# Fitting a minibinder to the C-terminal surface of a Lachnospiraceae protein

The surface covered by the binder lay toward the C-terminal end of the target, where a helix rich in lysine and arginine ran into a short tail, beside a β-strand and part of another helix. The target was a dinitrogenase iron-molybdenum cofactor biosynthesis domain-containing protein from Lachnospiraceae, and the sequence used may represent only one domain of it. None of the binders was made or assayed, so every structure and outcome described here is a computed prediction.

Target sequence: MSYRIAIGTIDGVEVTEHFGQGKSFQILEIDQQSDEIRLLGSIEVVHSEHCGSGHDENLIQEKIQAFLDWNVIAVIVKQIGPRSERMVTKNGIEVLVFSGKIADGLDKIKKFYKRRIF

Starting sequence of the 87-residue minibinder: SSPAERGERFRLDFITRVLRKLKGEVPERVMSQGYRLLFKALQMGGSPAAAVELAREFAKWVSSLEPEERRKVLEAAGEALEELRRQ

The two are predicted to dock like this:
Amino acid sequence: MSYRIAIGTIDGVEVTEHFGQGKSFQILEIDQQSDEIRLLGSIEVVHSEHCGSGHDENLIQEKIQAFLDWNVIAVIVKQIGPRSERMVTKNGIEVLVFSGKIADGLDKIKKFYKRRIF
Amino acid sequence: SSPAERGERFRLDFITRVLRKLKGEVPERVMSQGYRLLFKALQMGGSPAAAVELAREFAKWVSSLEPEERRKVLEAAGEALEELRRQ
Repeated sequence: MSYRIAIGTIDGVEVTEHFGQGKSFQILEIDQQSDEIRLLGSIEVVHSEHCGSGHDENLIQEKIQAFLDWNVIAVIVKQIGPRSERMVTKNGIEVLVFSGKIADGLDKIKKFYKRRIF
Repeated sequence: SSPAERGERFRLDFITRVLRKLKGEVPERVMSQGYRLLFKALQMGGSPAAAVELAREFAKWVSSLEPEERRKVLEAAGEALEELRRQ
């Protein structure tokens, strides 16, 4: 059994991105039993060309849709606002707020998903 | 291992055992709420303050449930505590 997560990172070493401003996410696939990790690809979320009073929600939803398209079930970011977090979790994606080395954030995610019954 | 690490592990193990006993016994809505609580426990860590906050969150969750669901969660919690004390 494997699962996919998104990591807000520009350097592939540390969790660098705040969800709101973050444009770069790496998609990792993790084997639940072996903990082996594969880099599957990346998401680059560009500035929306939409203007107007509702564009913040559109940008949040665009990121969420990209995660859903990859079948991501969790995202690791350095920081996230309450509205964004509610919208992400409402779509079935867990949010880990974490600063530091990606490997350390992955250790927390592995601990959670070893305990989850799929 | 430190006291904080032992405290965190105990609380994660407790919630995990509760959820394993509840699988198939409660609606998926309740299971999803339980997994979110497990995820919060992981984020909170093992400090004494985290232990207090997690106890509050668990109590809130239990209070939000229908009577039949609440009874099953409390029964599972008692069984989980008993099992952890045997280890």

The binder met the target mainly through two helices. In the first, Leu12, Asp13 and Thr16 gathered around the target's Arg115, while Arg20 lay against its Ile117. In the second, Leu38, Phe39 and Leu42 rested on the target's Phe112, Tyr35 reached the tail, and Arg36 and Gln43 met the strand. Each design was built on, and compared with, the best sequence found up to that point, called the baseline.

## The first helix and the target's basic side chains

The first design made the replacement p.Arg9Asn in the binder's first helix, where the arginine had only grazed the target's Arg115. It was predicted to bind more tightly and became the baseline. Asn9 itself made only faint contact with the target's Lys111 and Arg115, but the binder's Glu8 gained salt bridges with Lys108 and Lys111, and its Leu42 gained a backbone hydrogen bond to Lys108. The hydrogen bonds from Leu12 and Thr16 to Arg115 were lost. Removing a positive charge beside so basic a surface probably eased repulsion and let the neighbouring glutamate engage.

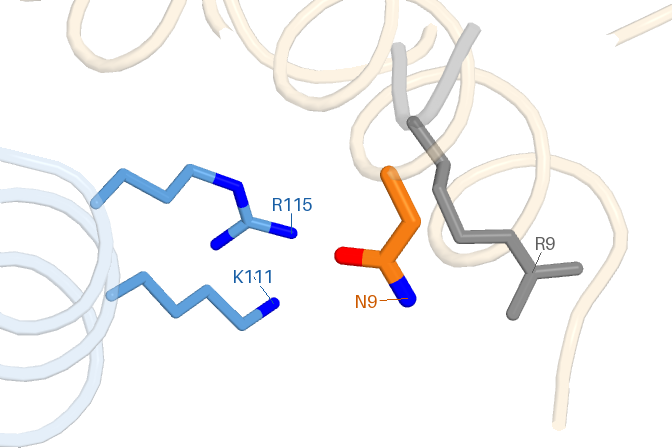
The p.Arg9Asn replacement beside the target's Lys111 and Arg115, with the old side chain in gray, the new one in orange and target residues in blue. The close-ups each come from a single predicted structure, whose polar contacts are dashed; the text follows the consensus of the predictions, so the two can differ.

The next design combined p.Glu5Asp with p.Glu8Arg in the same helix. Glu5 had brushed the target's Lys111, and Glu8 had been paired with Lys108 and Lys111. Binding was predicted to be much weaker, and the baseline stood. No reliable placement on the target emerged. An arginine facing those lysines would turn attraction into repulsion, although the shorter acid at position 5 may also have contributed.

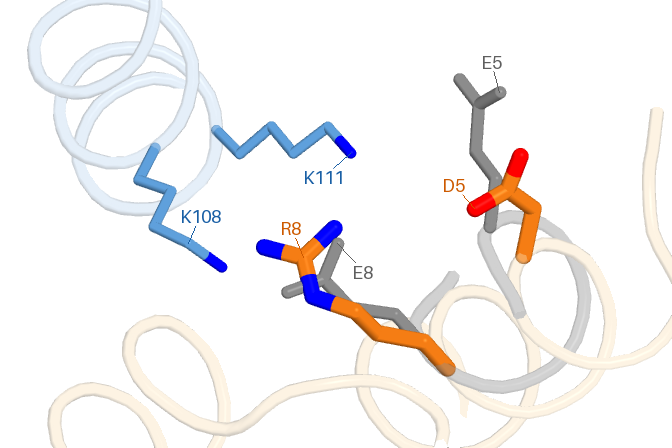
The p.Glu8Arg and p.Glu5Asp replacements, overlaid on the baseline's pose, near the target's Lys108 and Lys111.

Farther along the helix, p.Arg20Met replaced a side chain that rested on the target's Ile117. Predicted binding was essentially unchanged, and the replacement was not kept. Methionine lay against Ile117 as arginine had, suggesting that this contact relied on the hydrocarbon length of the side chain more than on its charge.

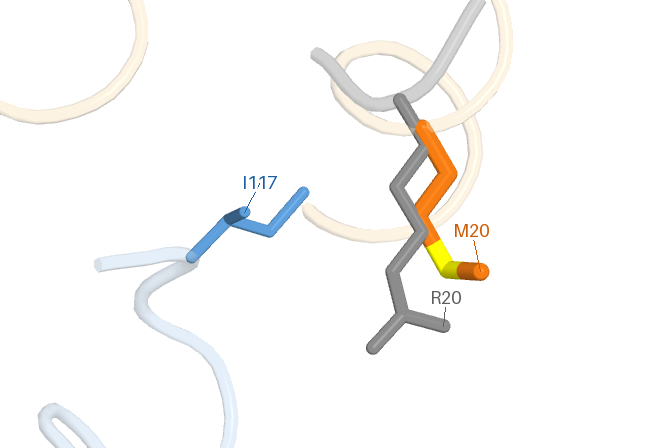
The p.Arg20Met replacement next to the target's Ile117.

The binder's Leu12, packed against the target's Lys111 and Arg115, was the site of p.Leu12Asp. This design was predicted to bind more weakly and was set aside. Its position on the target was uncertain, so no new contacts could be assigned. An acid might seem suited to basic neighbours, but lysine and arginine have long nonpolar stems, which leucine probably covered better than a short, charged aspartate could.

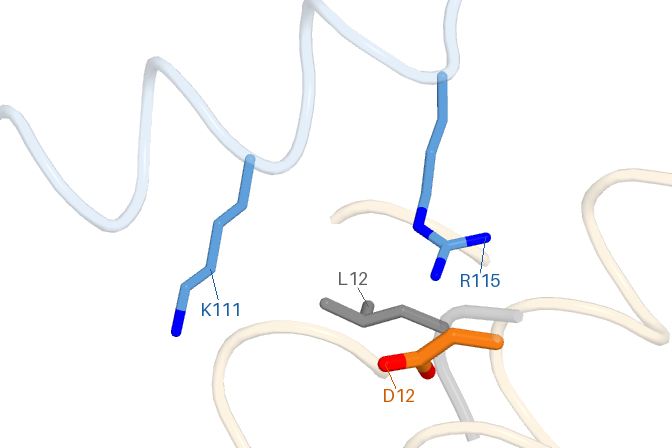
The p.Leu12Asp replacement with the target's Lys111 and Arg115.

Another design paired p.Glu8Arg with p.Arg36Ser in the second helix. Glu8 had formed salt bridges with the target's Lys108 and Lys111, and Arg36 with its Glu94. The pair was predicted to bind far more weakly and was discarded. The model found no convincing bound arrangement. Both replacements removed complementary charges, and their separate shares could not be judged.

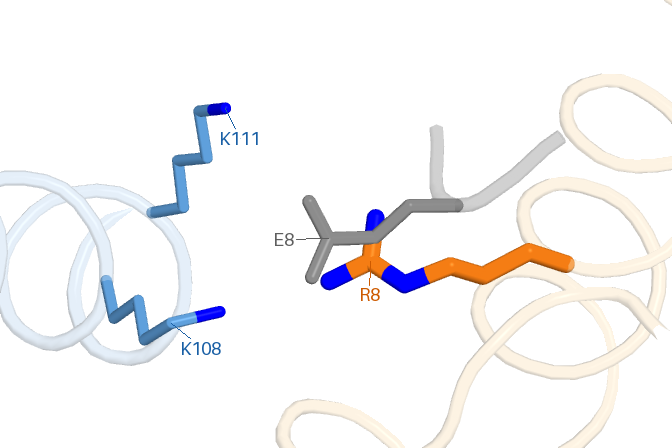
The p.Glu8Arg replacement facing the target's Lys108 and Lys111.

The replacements p.Glu5Phe and p.Gly45Lys involved more peripheral binder residues: Glu5 lightly touched the target's Lys111, and Gly45, in a loop, had no consistent contact. Much weaker binding was predicted, leaving the baseline in place. No dependable pose was obtained, and the sparse original contacts did not explain so large an effect. The shift toward positive charge, or the loss of a flexible loop glycine, may have been responsible.

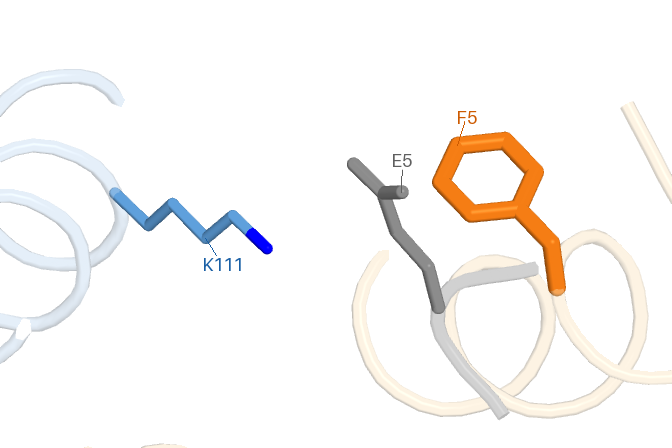
The p.Glu5Phe replacement, superimposed on the baseline's pose, near the target's Lys111.

## The second helix and the surface around Phe112

Within the second helix, p.Tyr35His was combined with p.Leu42Arg. Tyr35 had packed against the target's Arg116 and Ile117 and hydrogen-bonded to the Ile117 backbone, while Leu42 had lain against Lys108 and bonded to it through its own main chain. This design was predicted to bind much more weakly and was dropped. It could not be placed with confidence. Histidine may have been too short to stand in for tyrosine, and arginine would have brought positive charge up to a lysine; either could have mattered.

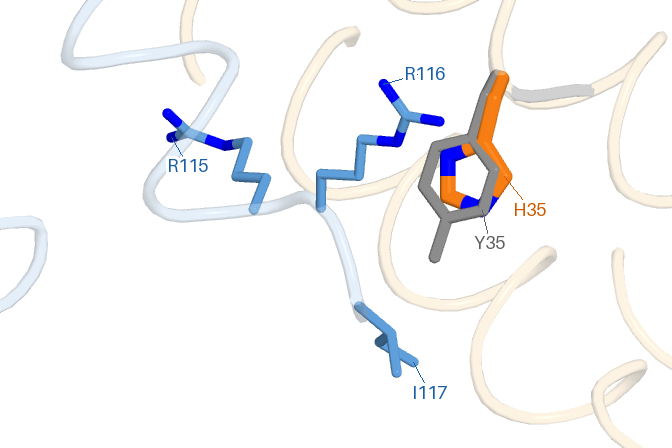
The p.Tyr35His replacement, laid onto the baseline's pose, with the target's Arg115, Arg116 and Ile117.

The replacement p.Leu38Gly removed a binder side chain that packed against the target's Phe112 and Arg115. The design was predicted to bind more tightly and became the new baseline. Gly38 scarcely reached Phe112, but contacts appeared along the first helix: Glu5 formed a salt bridge with the target's Lys111, Asn9 hydrogen-bonded to Arg115, and Arg20 bonded to the Arg115 backbone. Glycine usually destabilizes a helix and offers little packing, so the benefit was probably indirect, with the vacated space allowing the partners to settle together differently.

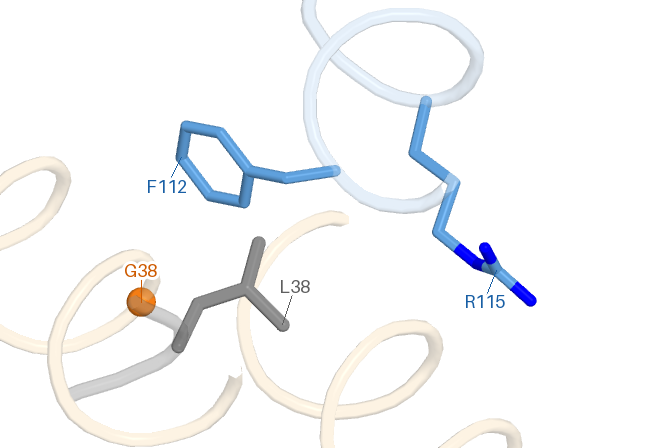
The p.Leu38Gly replacement beside the target's Phe112 and Arg115.

On that baseline, p.Arg36Tyr replaced an arginine that packed against the target's Thr89 and Glu94, hydrogen-bonded to the Thr89 backbone and formed a salt bridge with Glu94. Weaker binding was predicted, so arginine was retained. The tyrosine rested on the target's Glu85 instead. The binder's Thr16 and Tyr35 gained contact with Phe112, while its Glu5 lost the bridge to Lys111. The added packing apparently could not make up for the missing polar interactions.

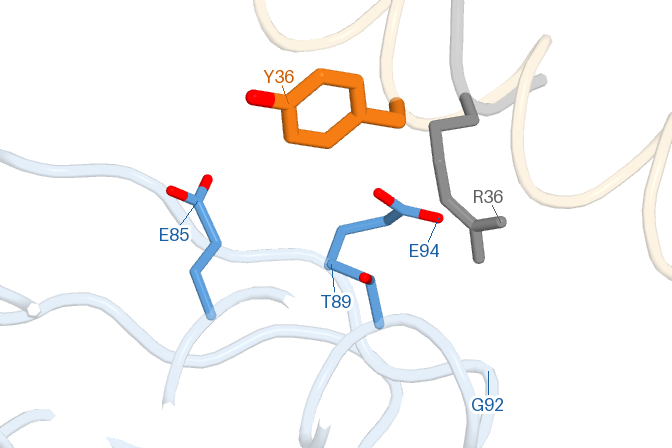
The p.Arg36Tyr replacement among the target's Glu85, Thr89, Gly92 and Glu94.

The following design joined p.Asp13Ala to p.Tyr35His. The binder's Asp13 had formed a salt bridge with the target's Arg115, and Tyr35 had packed on Arg116 while bonding to the Ile117 backbone. It was predicted to bind far more weakly and went no further. Its bound position was unresolved. Alanine could not pair with Arg115, and histidine may have fitted the tail poorly, but neither replacement was examined alone.

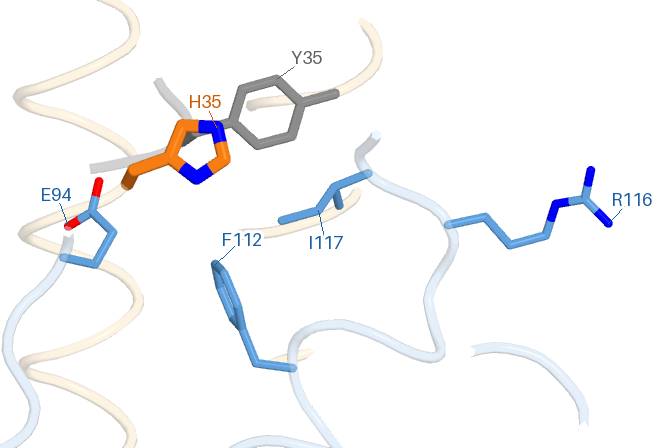
The p.Tyr35His replacement with the target's Glu94, Phe112, Arg116 and Ile117.

With p.Leu42Met, an unbranched side chain replaced the binder leucine that packed against the target's Lys108 and made a backbone hydrogen bond to it. The prediction was for much weaker binding, and leucine stayed. Methionine kept the Lys108 contacts and also reached the target's Leu96 and Phe112. Elsewhere, the binder's Gln43 gained a hydrogen bond to the Val95 backbone, and its Leu12 lost contact with Lys111. These changes did not account for the size of the effect, though leucine's branched, less flexible shape may have suited the site better.

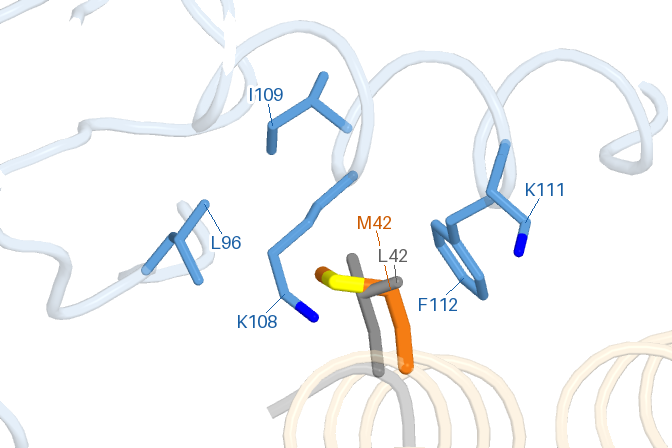
The p.Leu42Met replacement near the target's Leu96, Lys108, Ile109, Lys111 and Phe112.

The replacement p.Phe39Met altered the middle of the interface, where the binder's ring lay against the target's Glu94, Val95, Leu96, Ile109, Phe112 and Tyr113. This design was predicted to bind more weakly and was not adopted. Methionine kept the other contacts but no longer reached Val95 or Leu96. The binder's Tyr35 gained packing on Phe112 and its Gln43 on Val97, whereas the Asn9 bond to Arg115 and the Arg36 bridge to Glu94 disappeared. A broad aromatic ring probably filled the space between the target's strand and helix more completely.

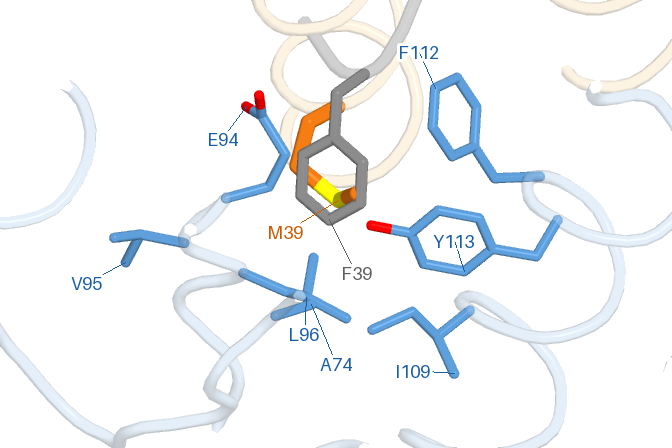
The p.Phe39Met replacement amid the target's Glu94, Val95, Leu96, Ile109, Phe112 and Tyr113.

## The flanks at Ile117 and Glu94

One design introduced both p.Gly7Leu and p.Lys23Arg. Gly7, in the binder's first helix, had no steady contact with the target, and Lys23, in the loop after that helix, only skimmed Ile117. Together they were predicted to bind more tightly, and both entered the baseline. Arg23 packed against the target's Ile117 and hydrogen-bonded to its backbone, while Leu7 still made no lasting contact. The binder's Tyr35 gained packing on Phe112 and its Gln43 on Val97, although Glu5 lost its bridge to Lys111. Arginine may have secured the tail and leucine may have steadied the helix, but this design could not separate the two.

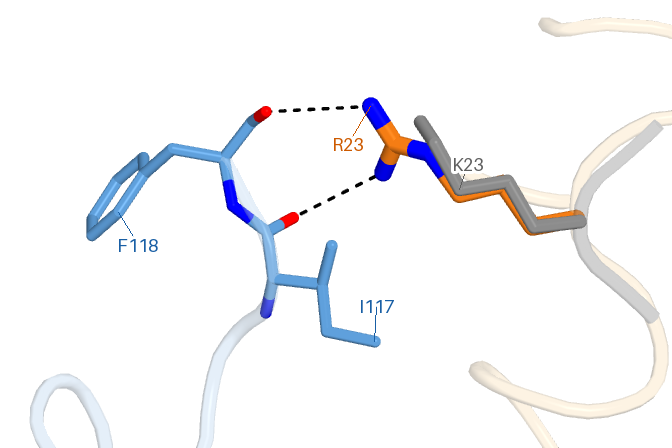
The p.Lys23Arg replacement beside the target's Ile117 and Phe118.

Two chemically conservative replacements, p.Asp13Glu and p.Tyr35Phe, were then made together. Asp13 had been paired with the target's Arg115, and Tyr35 now lay against Phe112 and Arg116. Predicted binding was far weaker, and neither was carried forward. No trustworthy pose remained. Since charge and aromatic character were both preserved, the exact length of the acid, the tyrosine hydroxyl, or both may have been important.

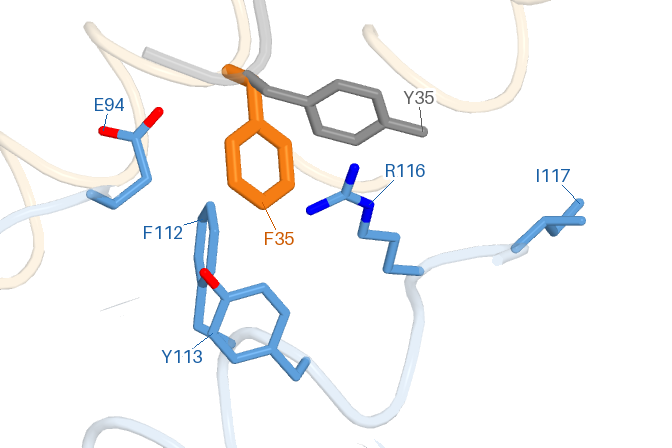
The p.Tyr35Phe replacement with the target's Glu94, Phe112, Tyr113, Arg116 and Ile117.

In the binder's loop, p.Arg23Gln replaced the residue that packed on the target's Ile117 and bonded to its backbone. The design was predicted to bind more weakly, so Arg23 remained. Glutamine made only glancing contact with Ile117, as lysine had, and the binder's Arg20 lost its hydrogen bond to the Arg115 backbone. This supported a contribution from Arg23 itself, probably through its reach and its flat, hydrogen-bonding guanidinium group.

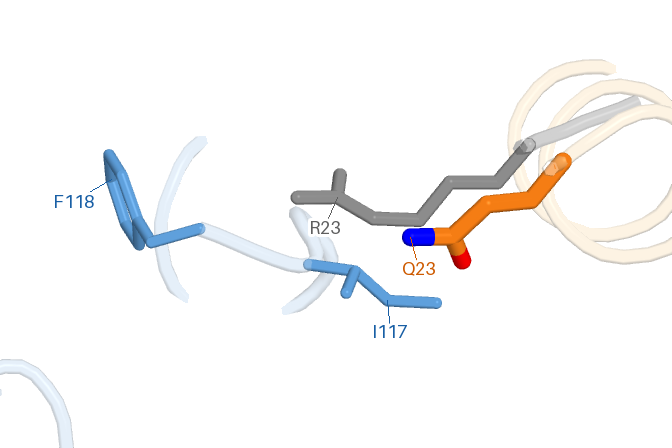
The p.Arg23Gln replacement near the target's Ile117 and Phe118.

On the opposite flank, p.Arg36Tyr was applied to the updated baseline, in which the arginine still packed on the target's Thr89 and Glu94, bonded to the Thr89 backbone and paired with Glu94. It was again predicted to bind more weakly and was not kept. This time the tyrosine lay against Thr89, without the hydrogen bond or the salt bridge. The agreement across both backgrounds suggested that this site favored a long, positive hydrogen-bond donor over a ring.

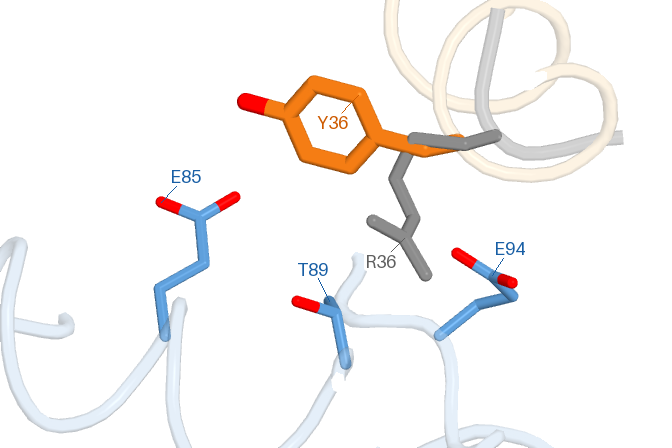
The p.Arg36Tyr replacement with the target's Glu85, Thr89 and Glu94.

## The interface as a whole

The best design carried p.Gly7Leu, p.Arg9Asn, p.Lys23Arg and p.Leu38Gly. It was predicted to bind far more tightly than the starting sequence, and its interface was modelled with confidence.

Final sequence: SSPAERLENFRLDFITRVLRKLRGEVPERVMSQGYRLGFKALQMGGSPAAAVELAREFAKWVSSLEPEERRKVLEAAGEALEELRRQ

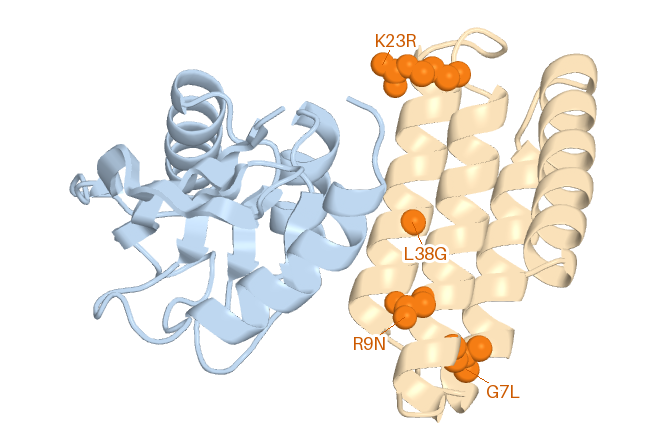
The whole final complex, with the target in pale blue, the binder in pale orange and the side chains that differ from the start as orange spheres.

The predictions favored a nonpolar centre bordered by well-matched polar groups. At the centre, the binder needed an aromatic ring at position 39, spanning the target's strand and helix, and leucine at position 42, against Lys108, Ile109 and Phe112. Glycine was preferred to leucine at position 38, and Gln43 met the strand at Val97.

Along the target's basic helix, the favored arrangement had Glu8 facing Lys108 and Lys111, Asp13 facing Arg115, a neutral asparagine at position 9, and Leu12 covering the stems of Lys111 and Arg115. On the flanks, arginine was favored at position 36, for the target's Glu94 and Thr89, and at position 23, for Ile117. Tyr35 lay against Phe112 and Arg116, while position 20 had tolerated methionine in an earlier baseline. The evidence for Glu8, Asp13 and Tyr35 came from paired replacements and was less specific.

The predictions argued against adding positive charge opposite the target's lysines, placing an acid at position 12, or giving up the arginines at positions 23 and 36. They also argued against methionine at positions 39 and 42, where a similarly nonpolar side chain did not preserve the predicted binding.